# Fitting a minibinder to an archaeal oxidoreductase

This site mixes charge with grease. The target, an archaeal NADPH-dependent oxidoreductase, presents positively charged Arg and Lys side chains beside hydrophobic Leu and Ile, so a binder must accommodate both chemistries on one surface.

Target sequence: MADVVILAGSTGKNLDLANTFQTSLSNLGHQGHVIDVCNLDIPLYTPERDKSSGEIPDVIKVLKQIVECNALIVCAPEYNGLIPAALTNLINWLSVQSDDFRMLFNRKTVGLASVSGGGGHQAILSMRLQFSYLGSNVLGRSVIINKTKPFNQSSINAMVEQVIQ

Starting binder, a 90-residue minibinder: GLEDFFDEYSGYDYEFMQYVRILLEQFEVIFADLKEDDPDIDEQVEDYAMMVYEFLGGDKEMLELVIIGLDYSDNPLAEKAKEAIRKLMQ

A model of the two together, with the target as the first chain:
Amino acid sequence: MADVVILAGSTGKNLDLANTFQTSLSNLGHQGHVIDVCNLDIPLYTPERDKSSGEIPDVIKVLKQIVECNALIVCAPEYNGLIPAALTNLINWLSVQSDDFRMLFNRKTVGLASVSGGGGHQAILSMRLQFSYLGSNVLGRSVIINKTKPFNQSSINAMVEQVIQ
Amino acid sequence: GLEDFFDEYSGYDYEFMQYVRILLEQFEVIFADLKEDDPDIDEQVEDYAMMVYEFLGGDKEMLELVIIGLDYSDNPLAEKAKEAIRKLMQ
């Protein structure tokens, strides 16, 4: 049995997609932990806030979940060709509140997905570059859902099967 | 492989080649663990082609450089990727 953390970078359709991944994992006898990143109680990262902050409880909670999980799935919309600010903000806090941020992402398997009104392709590219920079093993397979590409259950299932290997 | 392409084109516009490098390296990453008979392989190839097209803003010269660079890949999916990119250029 594997534990997969599923980050939702927005509360709408990407949270729904995250829940679909969780259901697919459960159908295979594995556990998905969906995190709605927008609902975390995390201040906007600044160097000044970092210097004045103690440990931020929701950051420490997510940090522990990521360290302990077998794999990550990230579901995010495309905002201006990039990943959403909430996800970037979480990553910024994780990097400064971990003793060794490499333990979070280095060699961690990551599956990337996007529900976007437009294309989603640039958000996926941006996330590939971000997580590769962090040292993750980013799956080649991605899941993109947009106005011209409807939901495809077989792609969901294929990604789930790959992330737990 | 791809390094041969970059060596052969090392005199080309540096910034063009940096964009092309990103996209060719992503081809190798994306398709390293995908198989020609995966049920969603056409979708994955089309997603890659659209990513390339959008990233380059439809610029035909840079798209042709990606297509040429794909000829240096050992991955058999490179031919499908070239075809998908050419289809978007029409």

All structures and binding changes here are computed, not measured. Each variant is built on and compared with the incumbent, the best design so far. Residues numbered above 120 belong to the target, and all others to the binder.

## D47E/M50L

Q: How does binding shift, if at all, with D47E/M50L?

A: Predicted binding shifts sharply downward, and the starting design stays. In helix 3, Glu47 keeps Asp47's contacts with target His121, Ile144 and Lys149, and Leu50 lies against His121 as Met50 does. Glu54 gains contact with His121, while Glu43 loses its hydrogen bond to Asn152. These modest differences do not explain so large a drop.

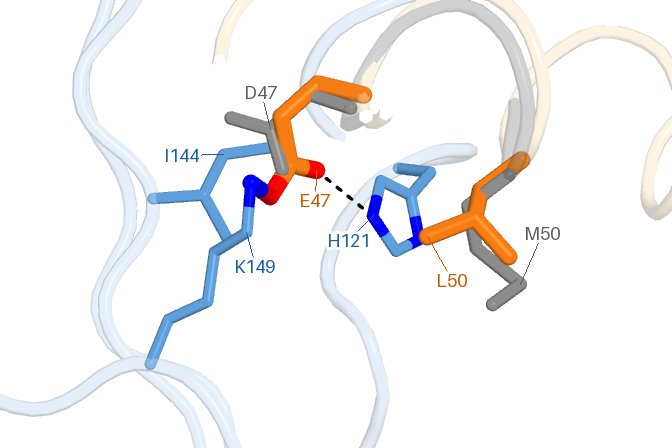
D47E/M50L beside target His121, Ile144 and Lys149, with old side chains in gray, new ones in orange and target residues in blue. Throughout, dashed lines are the polar contacts of just the one model drawn; the text counts only contacts that most of the models share.

## Q44I/E54Q

Q: Is it true that Q44I/E54Q binds more poorly than the incumbent?

A: Yes, in the model, so it is dropped. Gln44 in helix 3 rests against target Arg141 and hydrogen-bonds to the Ser142 backbone. Nonpolar Ile44 cannot form that bond and only grazes Arg141. Gln54 meets Gln122 more closely than Glu54 does, but contacts also shift elsewhere, leaving the cause uncertain.

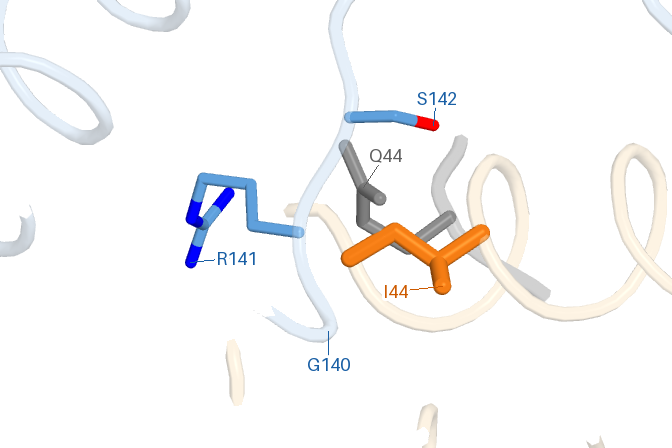
Q44I beside target Gly140, Arg141 and Ser142.

## I30V/F55Y

Q: Would I30V/F55Y be a step backward?

A: Yes, predicted binding worsens, and the incumbent stays. Ile30 in helix 2 sits against target Arg128 and Gly140, which the shorter Val30 scarcely reaches. Tyr55 retains Phe55's contact with Leu125 but brings a hydroxyl to a hydrophobic neighbor. Either change could be costly.

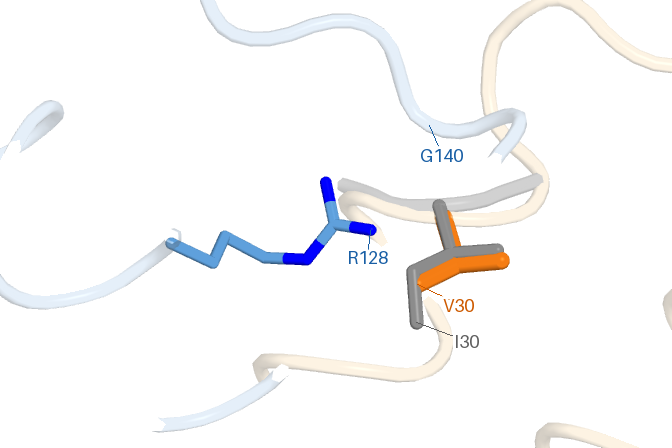
I30V beside target Arg128 and Gly140.

## L23M

Q: Is the L23M variant a poorer binder than the incumbent?

A: No, it is predicted to be a better binder and becomes the incumbent. Leu23 in helix 2 has no lasting target contact, whereas Met23 reaches Leu125. The longer, flexible side chain probably helps by covering more of that hydrophobic residue.

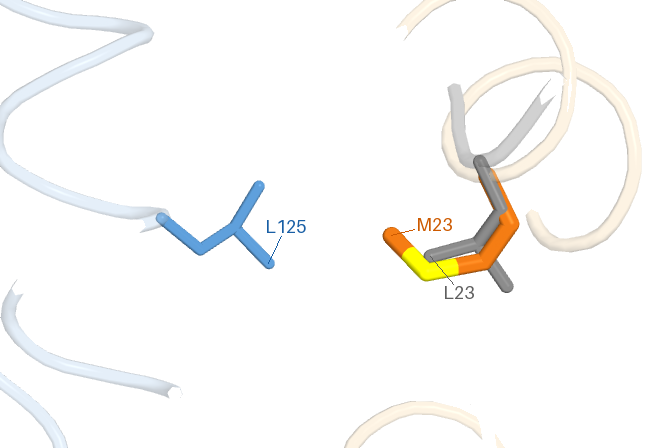
L23M beside target Leu125.

## L34F

Q: Is L34F bad news for binding?

A: The prediction is neither good nor bad, so the incumbent keeps Leu34. This loop residue lies against target Arg141, and the larger Phe34 reaches Gly140 as well. Asp40, however, loses its hydrogen bond to Ser155, which may offset the added contact.

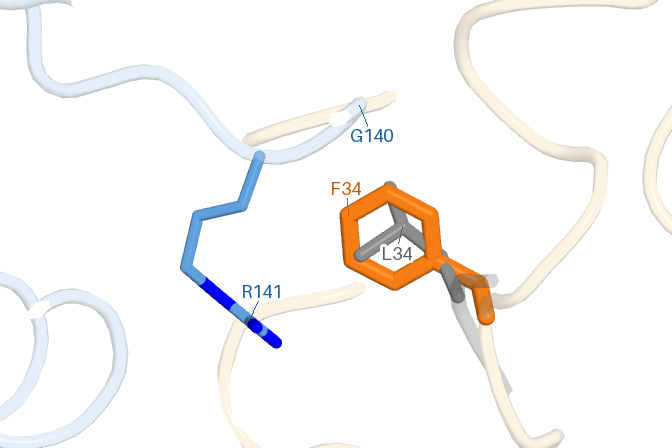
L34F beside target Gly140 and Arg141.

## D33E/E54D

Q: What consequence does D33E/E54D have for binding?

A: Predicted binding becomes weaker, and neither substitution is kept. Glu33, in a loop, loses Asp33's faint contact with target Gln162. Asp54 remains against Gln122 and gains a hydrogen bond to His121, while Asp47 loses both its hydrogen bond and its packing there. Trading partners at His121 may be unfavorable, even though Glu43 gains a bond to Ser155.

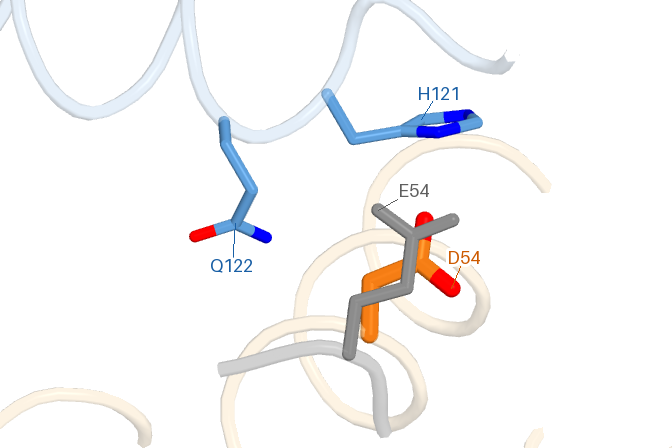
E54D beside target His121 and Gln122.

## L2I

Q: Which way, if any, does L2I shift binding?

A: Predicted binding hardly shifts, and Leu2 stays. Neither Leu nor Ile at this helix 1 position makes steady contact with the target, so changing the branching offers the interface little.

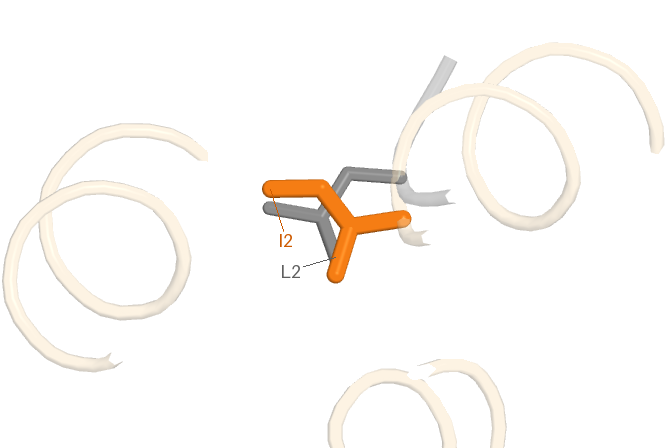
L2I, with no target residue close enough to draw.

## I41L

Q: A colleague thinks I41L binds more poorly than the incumbent. Is that so?

A: No, computed binding is comparable, and Ile41 stays. Neither side chain at this helix 3 position engages the target. Elsewhere, Met51 gains contact with Ile124 and Asp47 loses packing against Lys149, changes that may roughly cancel.

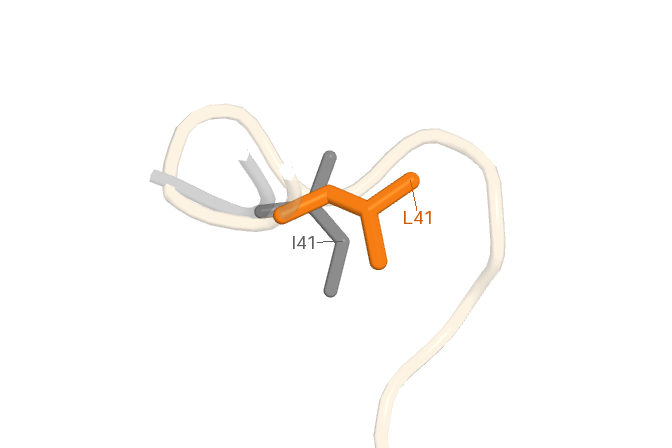
I41L, with no target residue close enough to draw.

## D33E/D47L

Q: Is D33E/D47L a step backward for this binder?

A: Yes, modelled binding worsens, and the variant is set aside. Leu47 still touches target His121 and Ile144, but lacks the carboxylate that hydrogen-bonds to His121 and forms a salt bridge with Lys149. Glu46 picks up a bridge to Lys149, apparently without making up the loss. Glu33 again loses the slight Gln162 contact, so Leu47 cannot be blamed alone.

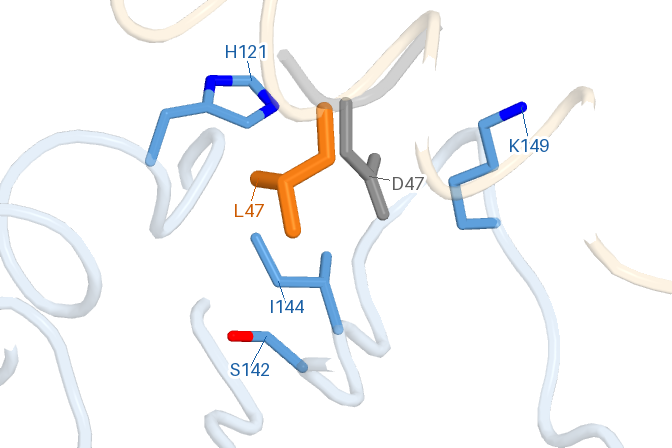
D47L beside target His121, Ser142, Ile144 and Lys149.

## Q26N

Q: Does Q26N make a poorer binder than the incumbent?

A: No, the model finds it about equivalent, and Gln26 stays. The shorter Asn26 in helix 2 only brushes target Leu125 and Arg128, against which Gln26 rests. Met51 gains contact with His121 and Ile124, perhaps compensating.

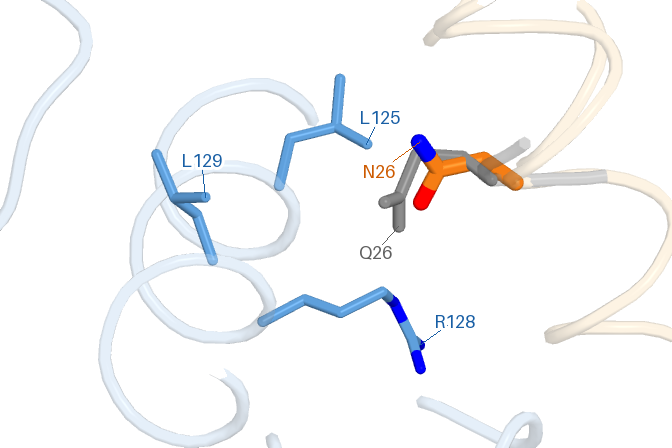
Q26N beside target Leu125, Arg128 and Leu129.

## V29A/L34F

Q: Does V29A/L34F spell bad news for binding?

A: No, the prediction is good news, and this variant becomes the incumbent, retaining Met23. Ala29 in helix 2, like Val29, only skims target Arg128 and Gly140, while Phe34 again covers Gly140 and Arg141. Gln26 gains a hydrogen bond to Arg128 and Met51 meets Ile124, although Asp40 loses its bond to Ser155.

Since L34F alone makes little difference, Ala29 appears to matter, by itself or together with Phe34. Its smaller side chain may let neighboring residues settle against the target.

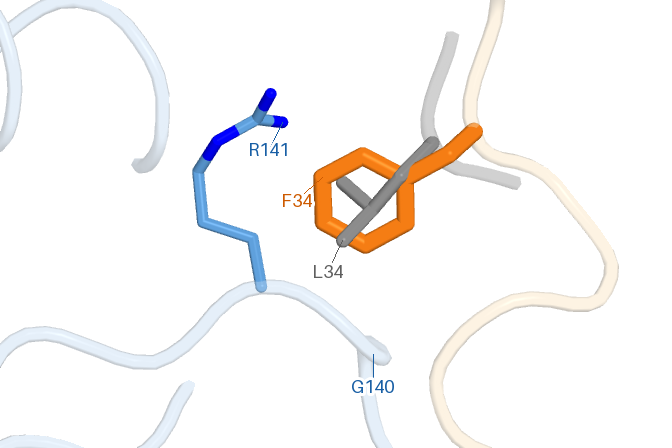
L34F beside target Gly140 and Arg141.

## Q44E/M50H

Q: What does Q44E/M50H do to binding?

A: Predicted binding is essentially unchanged, so the incumbent stands. Glu44 stays against target Arg141 but lacks the amide that donates a hydrogen bond to the Ser142 backbone. His50 preserves Met50's contact with His121, and Glu54 gains a hydrogen bond there. The Ser142 bond thus seems dispensable in this setting, so its loss may not explain the Q44I/E54Q result.

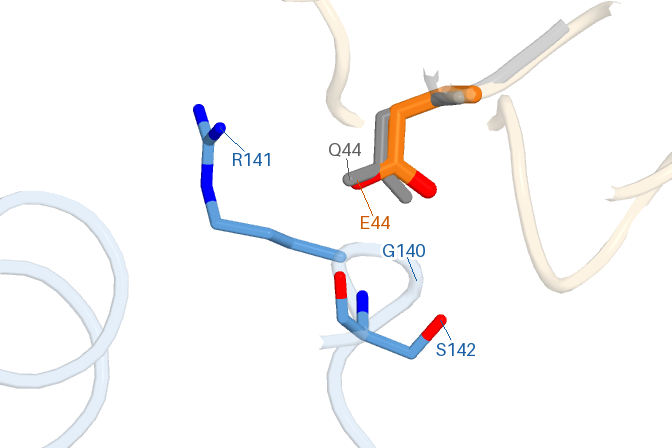
Q44E beside target Gly140, Arg141 and Ser142.

## Q26E/D37S

Q: Does binding shift with Q26E/D37S?

A: Not appreciably in the model, and neither substitution is kept. Glu26 turns the hydrogen bond with target Arg128 into a salt bridge and touches Leu129, but both it and Met51 lose contact with Leu125. The charge pairing may merely repay the lost packing. Loop position 37 has no steady target contact as Asp or Ser.

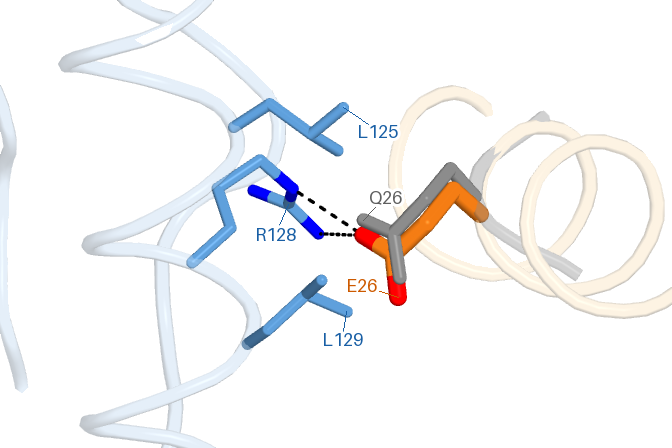
Q26E beside target Leu125, Arg128 and Leu129.

## D38R/E43M

Q: Would a colleague be right that D38R/E43M binds more poorly than the incumbent?

A: Yes, predicted binding is far poorer, and the incumbent stays. Asp38 in the loop forms a salt bridge with target Arg141, as Glu43 in helix 3 does with Lys149. Positively charged Arg38 holds no steady contact, and neutral Met43 only grazes Lys149 and Ser155. Losing these charge pairs is the likely cause, though their separate contributions are unknown.

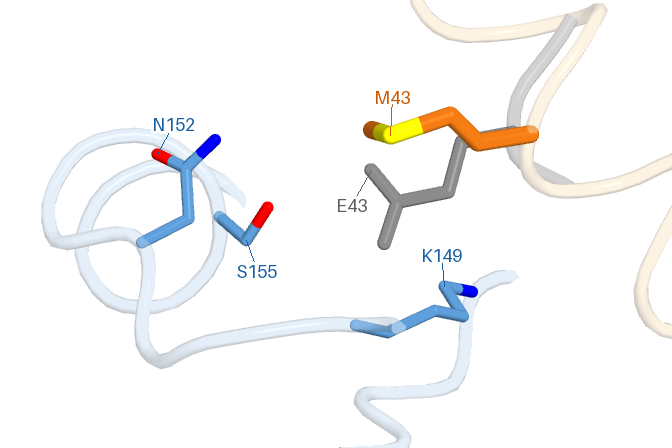
E43M beside target Lys149, Asn152 and Ser155.

## D38E/E43K

Q: Would D38E/E43K set this binder back?

A: Yes, predicted binding worsens greatly, and the variant is discarded. The model cannot place it reliably on the target, so its contacts are unknown. Glu38 keeps the charge that pairs with Arg141 but lengthens the side chain, while Lys43 reverses the charge facing Lys149. Repulsion there is plausible but unproven.

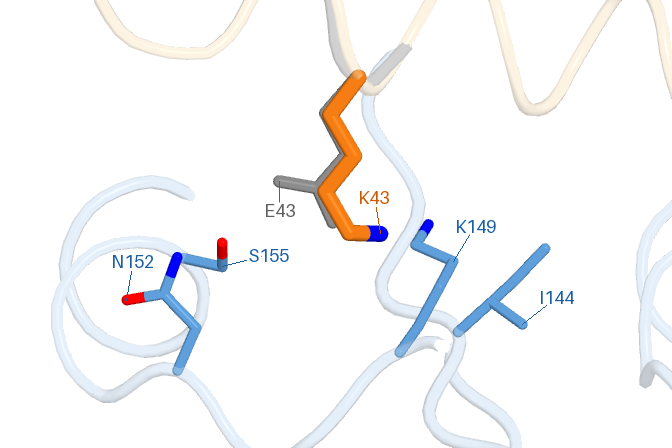
E43K, with the variant laid onto the earlier design's pose, beside target Ile144, Lys149, Asn152 and Ser155.

## The resulting design

The best design is L23M/V29A/L34F. It is predicted to bind far better than the starting binder, and its interface is modelled with confidence.

Final sequence: GLEDFFDEYSGYDYEFMQYVRIMLEQFEAIFADFKEDDPDIDEQVEDYAMMVYEFLGGDKEMLELVIIGLDYSDNPLAEKAKEAIRKLMQ

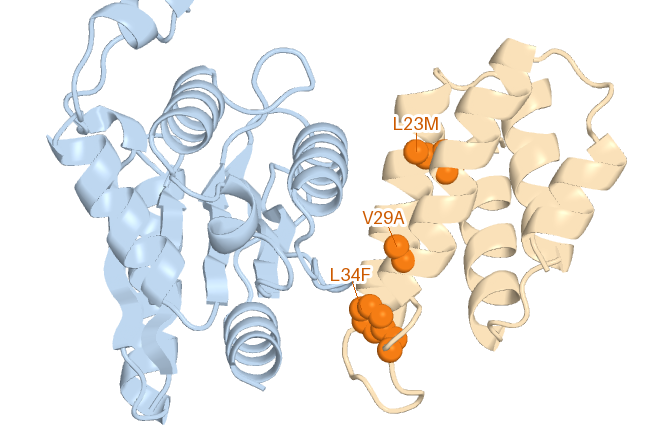
The whole final complex, with the target in pale blue, the binder in pale orange and side chains that differ from the start as orange spheres.

## What this target wants

The predictions favor acidic side chains facing the target's positive charges: binder Asp38 and Asp40 at Arg141, and Glu43 and Asp47 at Lys149, with Asp47 also hydrogen-bonding to His121. They favor hydrophobic cover alongside, with Met23, Met51 and Phe55 on Leu125, Ile30 against Arg128 and Gly140, and small Ala29 paired with Phe34 near Gly140 and Arg141. Position 26 tolerates Gln, Asn or Glu.

The model argues against removing or reversing the charges at 38, 43 and 47. Even conservative changes at 30, 47, 54 and 55 appear in variants predicted to bind more weakly, as does Ile44. All of these are tested in pairs, so the cautions apply most firmly to the combinations.